# Shaping a minibinder against phosphopantetheine adenylyltransferase

A glutamate sits in a loop of the target, its negative charge next door to the greasy ring of a phenylalanine. This mix of charged and nonpolar surface belongs to phosphopantetheine adenylyltransferase, an enzyme of coenzyme A biosynthesis, here from an unclassified member of the Bdellovibrionales. All structures and binding effects below come from computer modelling, and none is measured.

Target sequence: MKAILYPGSFDPITKGHIDVILRLRKIFDRVVVLVADSSRKNYYFKNDERIKLIQEALGEQQGIEVRGGQALTVTAAKEEGINLIARSMRTSSDCEHELNLADANKKLKPDIETLFIMADPKFAFISSTLVREIASFRGDTSEFVPENVARALAKKGRV

Starting binder: MSEEEKKEVKKVIRKKLLEKGLDEELKLKIVGEVQNEIIKEFGIEKGDFALVFYLALLVFKELQ

The two are predicted to dock like this:
């Protein structure tokens, strides 16, 4: 059976990310969503909070698993028995960064492959960074994120 | 952005949105394209990119 790992910070998950996950599940029997962390980076939501938000947004979905971790992406892929990593691209401007990441992962573990999936044009301008910035000036984020995430952002955006 | 700059930006946003059309299924794409054009035309600093995007979204909704 075919499996793929979809890593990201998902801080927070957006409607664009959800679209990608669901499209991957149409292609693959098993999609592991890896909520990746670096202990040196400030996150809007804690790792376990991001996992819960994603699980709630997806609801009951056979073949989709959500995992957390601070391990390198290739290490997490090995632990899950997966040799294929998915990355999404919104525009051609993402390409250089994503190719560099794919190259680095391949050098760390040569049997790893990276599959790129293009964001649906209707989500191409949504990023977690955009969402966080809109939340920081108390803008309405409901157009960009699942409803549970919008509520969590509204609650946390009150500083 | 000053309130005066916001008003001028919103005028140009409104004009560009009417030129591109108000297709609800492509709303965020159209808004993002307008954002990019505004950033270029006004020399918008990176710290205000999200605000310009949000203003364009609000004007889009107003024009519906």
């Amino acid at each position: 059976m075919k499996a793929i790992l979809y890593p990201g910070s998902f801080d927070p998950i957006t409607k664009g990310h959800i679209d990608v996950i669901l499209r991957l599940r149409k292609i693959f029997d098993r999609v592991v969503v890896l909520v990746a962390d670096s202990s040196r980076k400030n996150y809007y939501f804690k790792n376990d909070e991001r996992i819960k938000l994603i699980q709630e947004a997806l609801g009951e979905q056979q073949g989709i698993e959500v995992r957390g971790g601070q391990a390198l992406t290739v290490t997490a892929a090995k632990e899950e028995g997966i040799n294929l990593i998915a990355r999404s691209m919104r525009t051609s401007s993402d390409c250089e960064h994503e190719l560099n990441l794919a190259d680095a992962n391949k050098k760390l573990k040569p049997d790893i492959e990276t599959l790129f999936i293009m964001a649906d044009p209707k989500f191409a301008f949504i990023s977690s960074t955009l969402v966080r910035e809109i939340a920081s000036f108390r803008g309405d984020t409901s157009e960009f994120v699942p409803e549970n995430v919008a509520r969590a952002l509204a609650k946390k955006g009150r500083v | 952005m000053s309130e005066e700059e916001k008003k001028e930006v919103k005028k140009v946003i409104r004009k560009k949105l009417l030129e591109k059309g108000l297709d609800e299924e492509l709303k965020l794409k159209i808004v993002g394209e307008v954002q990019n054009e505004i950033i270029k035309e006004f020399g918008i600093e990176k710290g205000d990119f999200a605000l310009v995007f949000y203003l364009a979204l609000l004007v889009f909704k107003e024009l519906q």

The binder has 64 residues, so any higher number belongs to the target. All substitutions are in the binder. Each round alters the best design so far, called the reference, and is compared with it.

At the start, the binder's helix 3 lays Phe53 and Tyr54 against the target, while helix 2 contributes Leu28. Lys27 and Lys61 form salt bridges with that glutamate, the target's Glu143.

## The aromatic pair on helix 3

What happens when two neighboring rings give way to branched side chains in Phe53Ile/Tyr54Thr? Predicted affinity decreases sharply. Ile53 still meets the target's Phe125, Leu130 and Phe144, but Thr54 reaches only Phe137. The tyrosine also covered Ile134, Gly139 and Asp140 and hydrogen-bonded to the Asp140 backbone. Losing that reach is a likely cause, though Leu28 also shifts and the Lys61 salt bridge breaks.

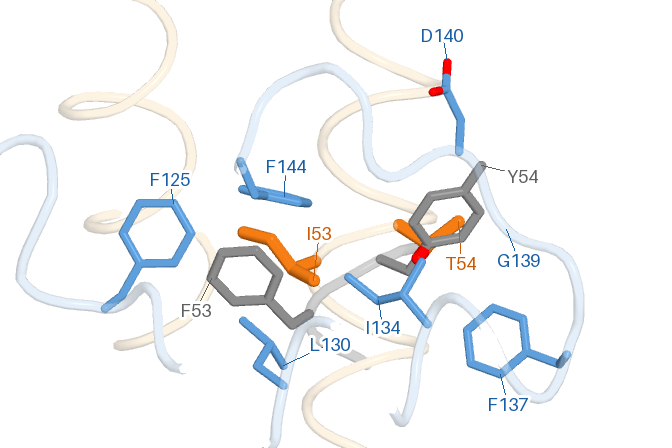
Phe53Ile/Tyr54Thr near the target's Phe125, Phe137, Asp140 and Phe144, with old side chains gray, new ones orange and target residues blue. Throughout, dashed lines are the polar contacts of just the one model drawn; the text follows the consensus of the predictions, so the two can differ.

How does Lys29Gln/Tyr54Val fare? It ranks far lower, and the model cannot place the binder with confidence. Lys29 had rested on the target's Pro121. Valine is nonpolar, but it is short and has no hydroxyl, so it probably cannot stand in for the tyrosine.

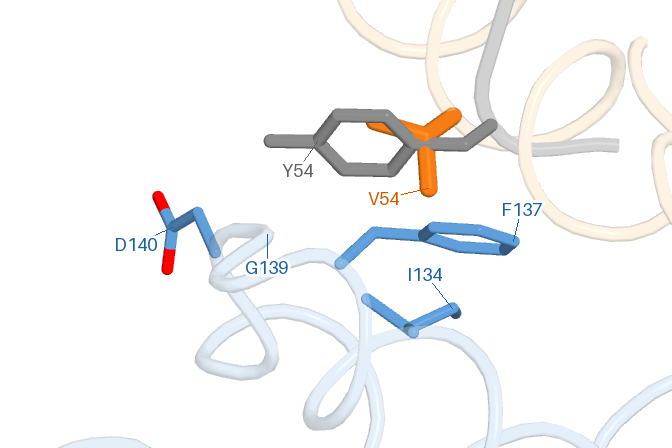
Tyr54Val with the target's Ile134, Phe137, Gly139 and Asp140.

What about Lys29Gln/Ala50Gly/Phe53Tyr/Tyr54His, which keeps rings at both 53 and 54? The predicted effect is strongly negative, again without a reliable binding mode. Tyr53 would bring a hydroxyl into nonpolar surroundings, histidine is shorter than tyrosine, and glycine removes the methyl that touched the target's Glu133. Any of these could contribute.

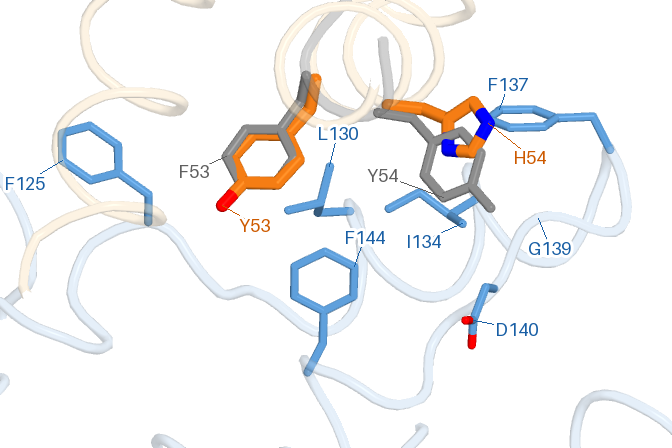
Phe53Tyr/Tyr54His among the target's Phe125, Leu130, Ile134, Phe137 and Phe144.

## Helix 2 and the acidic edge

Does Leu28Ala/Lys61Arg, a smaller hydrophobe paired with a broader positive group, change the picture? Predicted binding is reduced. Arg61 pairs with the target's Asp140 as well as Glu143. Ala28, however, gives up leucine's packing against Ile126 and Phe144 and only brushes the loop around Lys122. The lost packing seems to outweigh the added charge pairing.

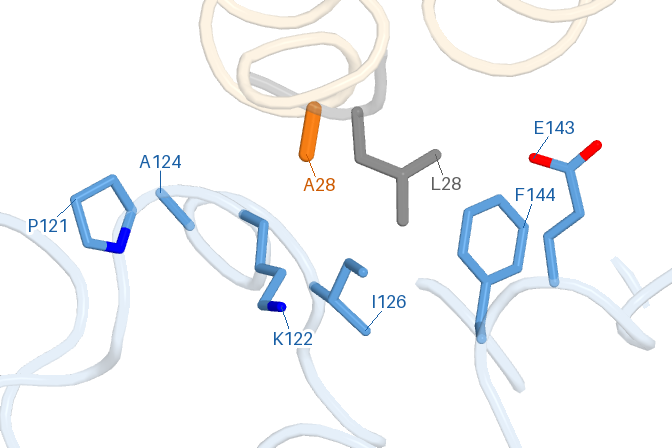
Leu28Ala beside the target's Lys122, Ile126 and Phe144.

Where does Glu25Asp/Leu28Ser/Gly32Tyr/Ala50Gly land? It ranks much lower. Ser28 also leaves the target's Ile126 and Phe144 uncovered, and neither Asp25 nor Tyr32 finds a lasting partner. Gly50 makes a backbone hydrogen bond to Glu133, while Leu57 slips off Glu143. Position 28 is again a suspect, though not the only one.

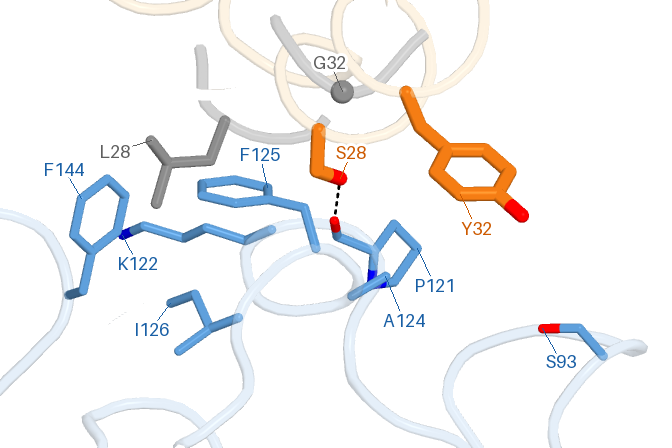
Leu28Ser/Gly32Tyr near the target's Pro121, Phe125, Ile126 and Phe144.

Do the conservative swaps Lys27Arg/Gln35Asn matter? They are predicted to be harmful. Arg27 keeps the salt bridge to the target's Glu143, and the shorter Asn35 loses only a faint touch on Phe125. Such small differences do not clearly explain the decline.

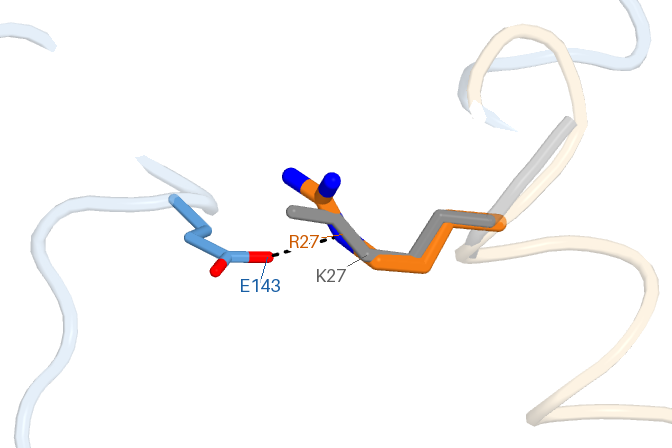
Lys27Arg with the target's Glu143.

What follows from Leu28Asp/Phe53Leu? Predicted affinity falls steeply, and the binder's placement becomes uncertain. Aspartate would put a negative charge on a nonpolar spot close to the target's Glu143, while Leu53 offers less surface than the ring it replaces. The starting design remains the reference.

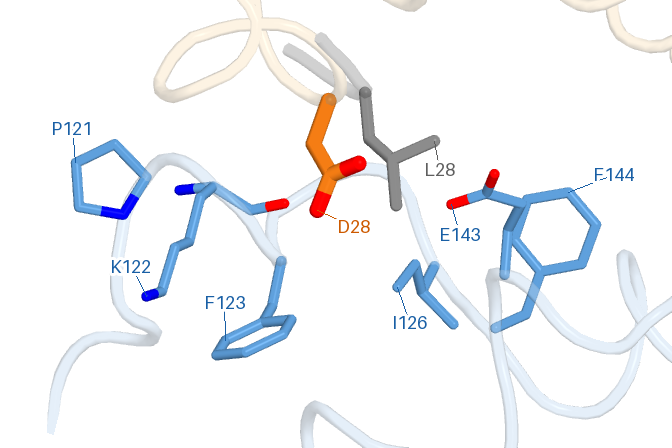
Leu28Asp, laid onto the earlier design's pose, near the target's Ile126, Glu143 and Phe144.

## Across the nonpolar center

How does the interface respond to Lys29Leu/Phe53Leu/Tyr54Phe/Lys61Gln? Predicted binding is greatly reduced, with no dependable model of the complex. Phe54 keeps a ring but has no hydroxyl to offer the target's Asp140 backbone, and Gln61 cannot form a salt bridge. With positions 29 and 53 also altered, the hydroxyl's own worth stays unknown.

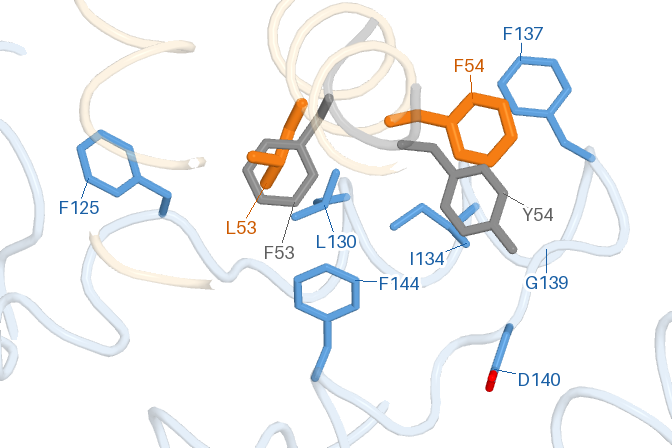
Tyr54Phe/Phe53Leu with the target's Phe125, Leu130, Phe137 and Asp140.

And if position 28 becomes aromatic, through Leu28Phe alone? Predicted affinity increases. Phe28 keeps leucine's contacts with the target's Ile126 and Phe144 and extends to Glu143. A broad ring apparently fills this spot better, which fits the poorer results of variants carrying alanine, serine or aspartate. This design becomes the reference.

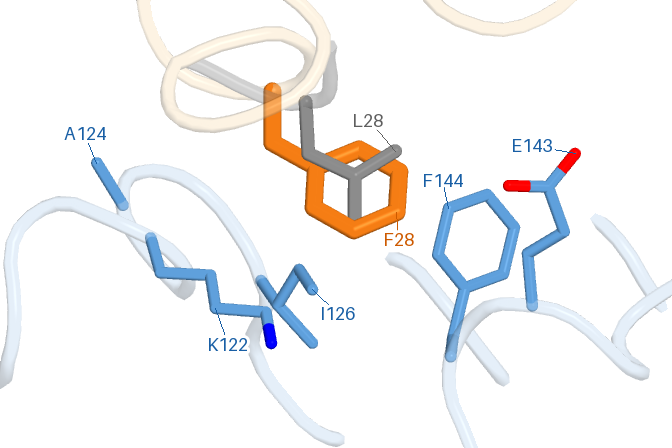
Leu28Phe beside the target's Ile126, Glu143 and Phe144.

What comes of turning two more leucines into rings with Leu26Tyr/Leu57Phe? The predicted effect is positive. Leu26 only grazed the target's Pro121, whereas Tyr26 lies against both Pro121 and Lys122, and nearby Glu25 gains a salt bridge to Lys122. Leu57 touched Phe144 in the reference, and Phe57 adds Glu143.

The added coverage plausibly offsets Lys61 leaving Glu143 and the binder's Glu24 approaching that like charge. Neither substitution can take sole credit, and both enter the reference.

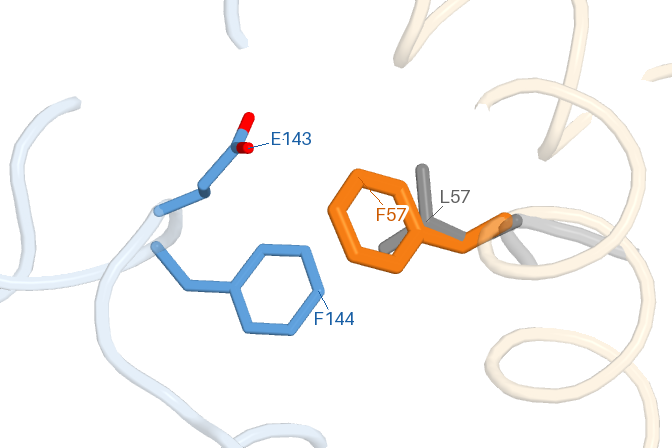
Leu57Phe with the target's Glu143 and Phe144.

How does Tyr26Trp/Gly32Leu/Phe53Leu/Tyr54Asp compare? It ranks far lower, and no trustworthy pose emerges. Asp54 would set a short, charged side chain against the target's Ile134 and Phe137, close to the acidic Asp140. That looks unfavorable, but the smaller Leu53 and the added bulk at 26 and 32 may also play a part.

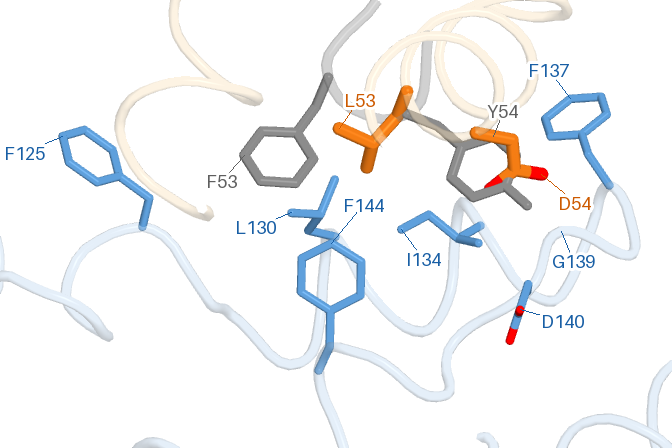
Phe53Leu/Tyr54Asp near the target's Leu130, Ile134, Phe137 and Asp140.

## The periphery and the target's Phe144

What does Glu19Ala/Val31Ile do? Predicted binding is essentially unchanged. Neither position holds a stable contact with the target before or after, which probably explains the indifference. Phe53 loses a contact it has picked up with the target's Ile126, at no evident cost. The pair is not carried forward.

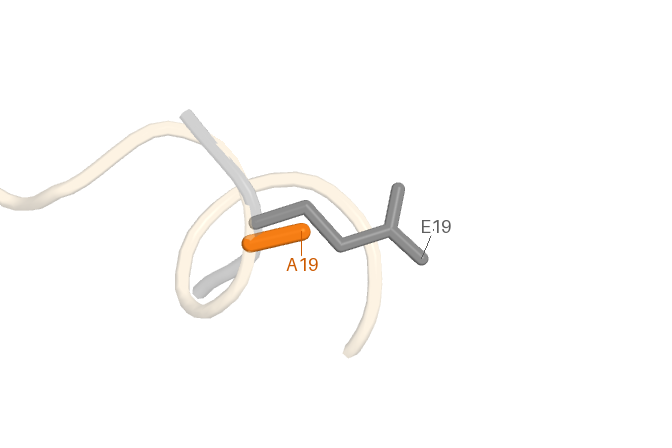
Glu19Ala, with no target residue close enough to be drawn.

What if Phe28Ser, on its own, exchanges a ring for a hydroxyl? The substitution is predicted to be very harmful. Ser28 hydrogen-bonds to the target's backbone at Lys122 and Ala124 but abandons Ile126, Glu143 and Phe144. The binder's Glu25 salt bridge and Tyr26 contact with Lys122 go too. Here, new hydrogen bonds appear to be a poor trade for nonpolar packing.

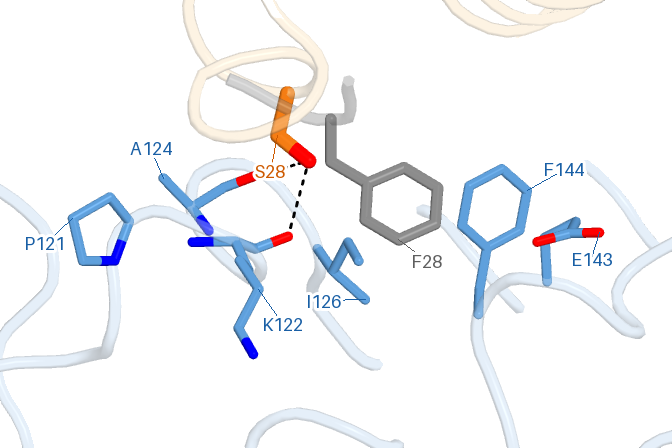
Phe28Ser among the target's Lys122, Ala124, Ile126 and Phe144.

Does a larger ring make a difference in Phe57Trp? It is predicted to be harmless, but no real help. Trp57 covers the same target residues, Glu143 and Phe144, and Glu24 moves away from Glu143. There seems to be room for the extra bulk but little new for it to touch, so Phe57 stays.

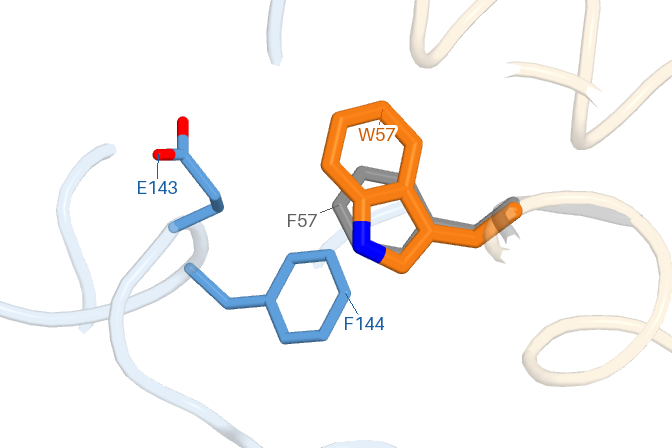
Phe57Trp with the target's Glu143 and Phe144.

## Around the target's Phe125 and Phe137

What is the effect of Glu25Gln/Tyr26Leu/Glu33Tyr/Tyr54Leu? Predicted affinity decreases greatly, and the model no longer settles on a binding mode. Gln25 lacks the charge that paired with the target's Lys122, Leu26 removes the ring beside it, and Leu54 cannot supply tyrosine's hydrogen bond. Glu33 had only skimmed Phe125, so the other losses are likelier causes.

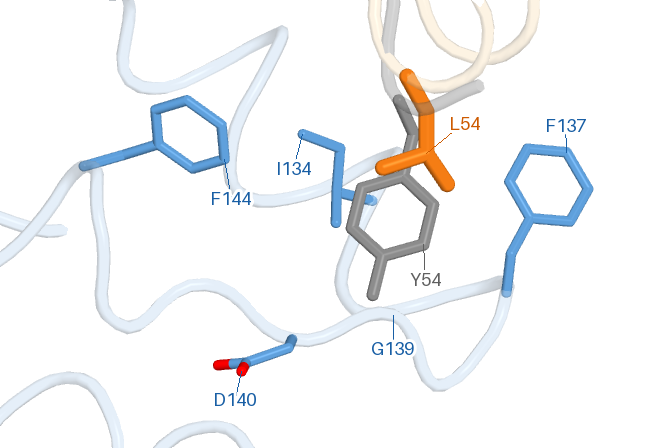
Tyr54Leu near the target's Ile134, Phe137, Asp140 and Phe144.

How do two leucines on helix 3, Ala50Leu/Phe53Leu, perform? Predicted binding is severely reduced, and the pose is unresolved. Leu50 may crowd the target's Glu133, where alanine fitted, while Leu53 may underfill the space among Phe125, Ile126, Leu130 and Phe144.

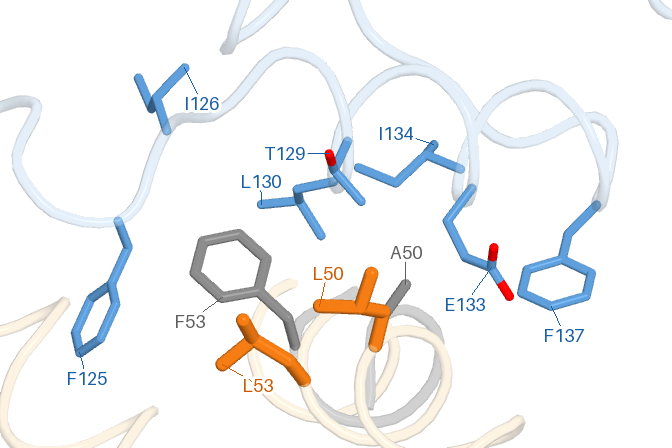
Phe53Leu/Ala50Leu with the target's Phe125, Ile126, Leu130 and Glu133.

What happens when Asn36Tyr puts a ring near the target's Phe125? The design ranks lower. Asn36 lightly touched Phe125, but Tyr36 makes no consistent contact, and Phe53 loses Ile126. That same loss accompanied an unchanged result earlier, so the contacts leave this decline largely unexplained.

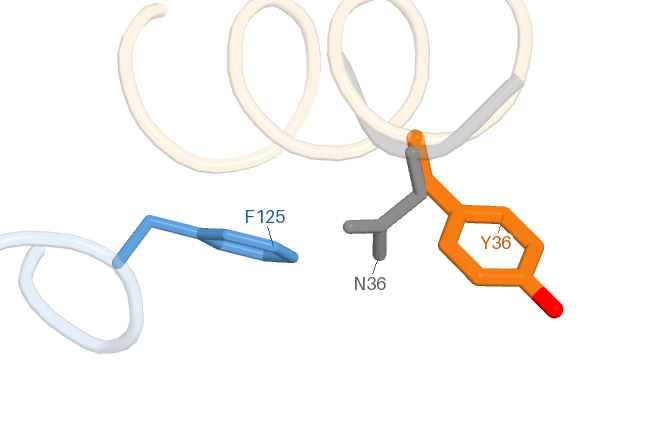
Asn36Tyr near the target's Phe125.

How does Leu18Lys/Glu19Ala/Gln35Met/Ile39Val turn out? Predicted binding is improved. Gln35 only brushed the target's Phe125, whereas the flexible, nonpolar Met35 settles against its ring. Positions 18, 19 and 39 stay clear of the target. Methionine is the most plausible source of the gain, though the others could act through the binder's fold. All four join the reference.

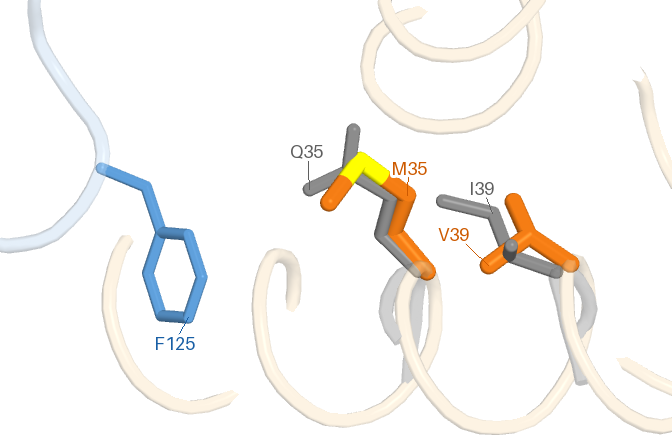
Gln35Met/Ile39Val with the target's Phe125.

## The whole interface

That design is the best overall, carrying Leu18Lys/Glu19Ala/Leu26Tyr/Leu28Phe/Gln35Met/Ile39Val/Leu57Phe. It ranks far higher than the start, and its interface is modelled with confidence.

Final binder: MSEEEKKEVKKVIRKKLKAKGLDEEYKFKIVGEVMNEIVKEFGIEKGDFALVFYLAFLVFKELQ

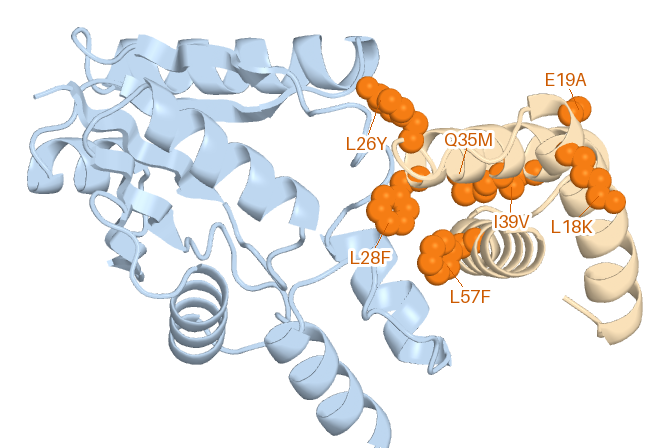
The final complex, with the target pale blue, the binder pale orange and side chains that differ from the start as orange spheres.

The predictions favor a binder that covers the target's nonpolar patch with aromatic side chains. The clearest case is position 28, where phenylalanine against the target's Ile126 and Phe144 outranks leucine, and serine does far worse than phenylalanine. They also favor keeping Phe53 among Phe125, Ile126, Leu130 and Phe144, and Tyr54 across Ile134 and Phe137 with its hydrogen bond to the Asp140 backbone. Every variant altering either of these two ranks far lower, although neither is ever changed alone.

Around this center, the favored design has phenylalanine at 57, where tryptophan does about as well, Tyr26 on the target's Pro121 and Lys122, and Met35 on Phe125. It keeps a small Ala50 against Glu133 and Leu51 against Phe137. Complementary charges line the edge, with the binder's Glu25 paired to Lys122 and its Lys27 to Glu143.

The predictions argue against small or charged side chains at 28 and 54, against trading nonpolar packing for polar contacts, and against rings that find no partner, as at position 36.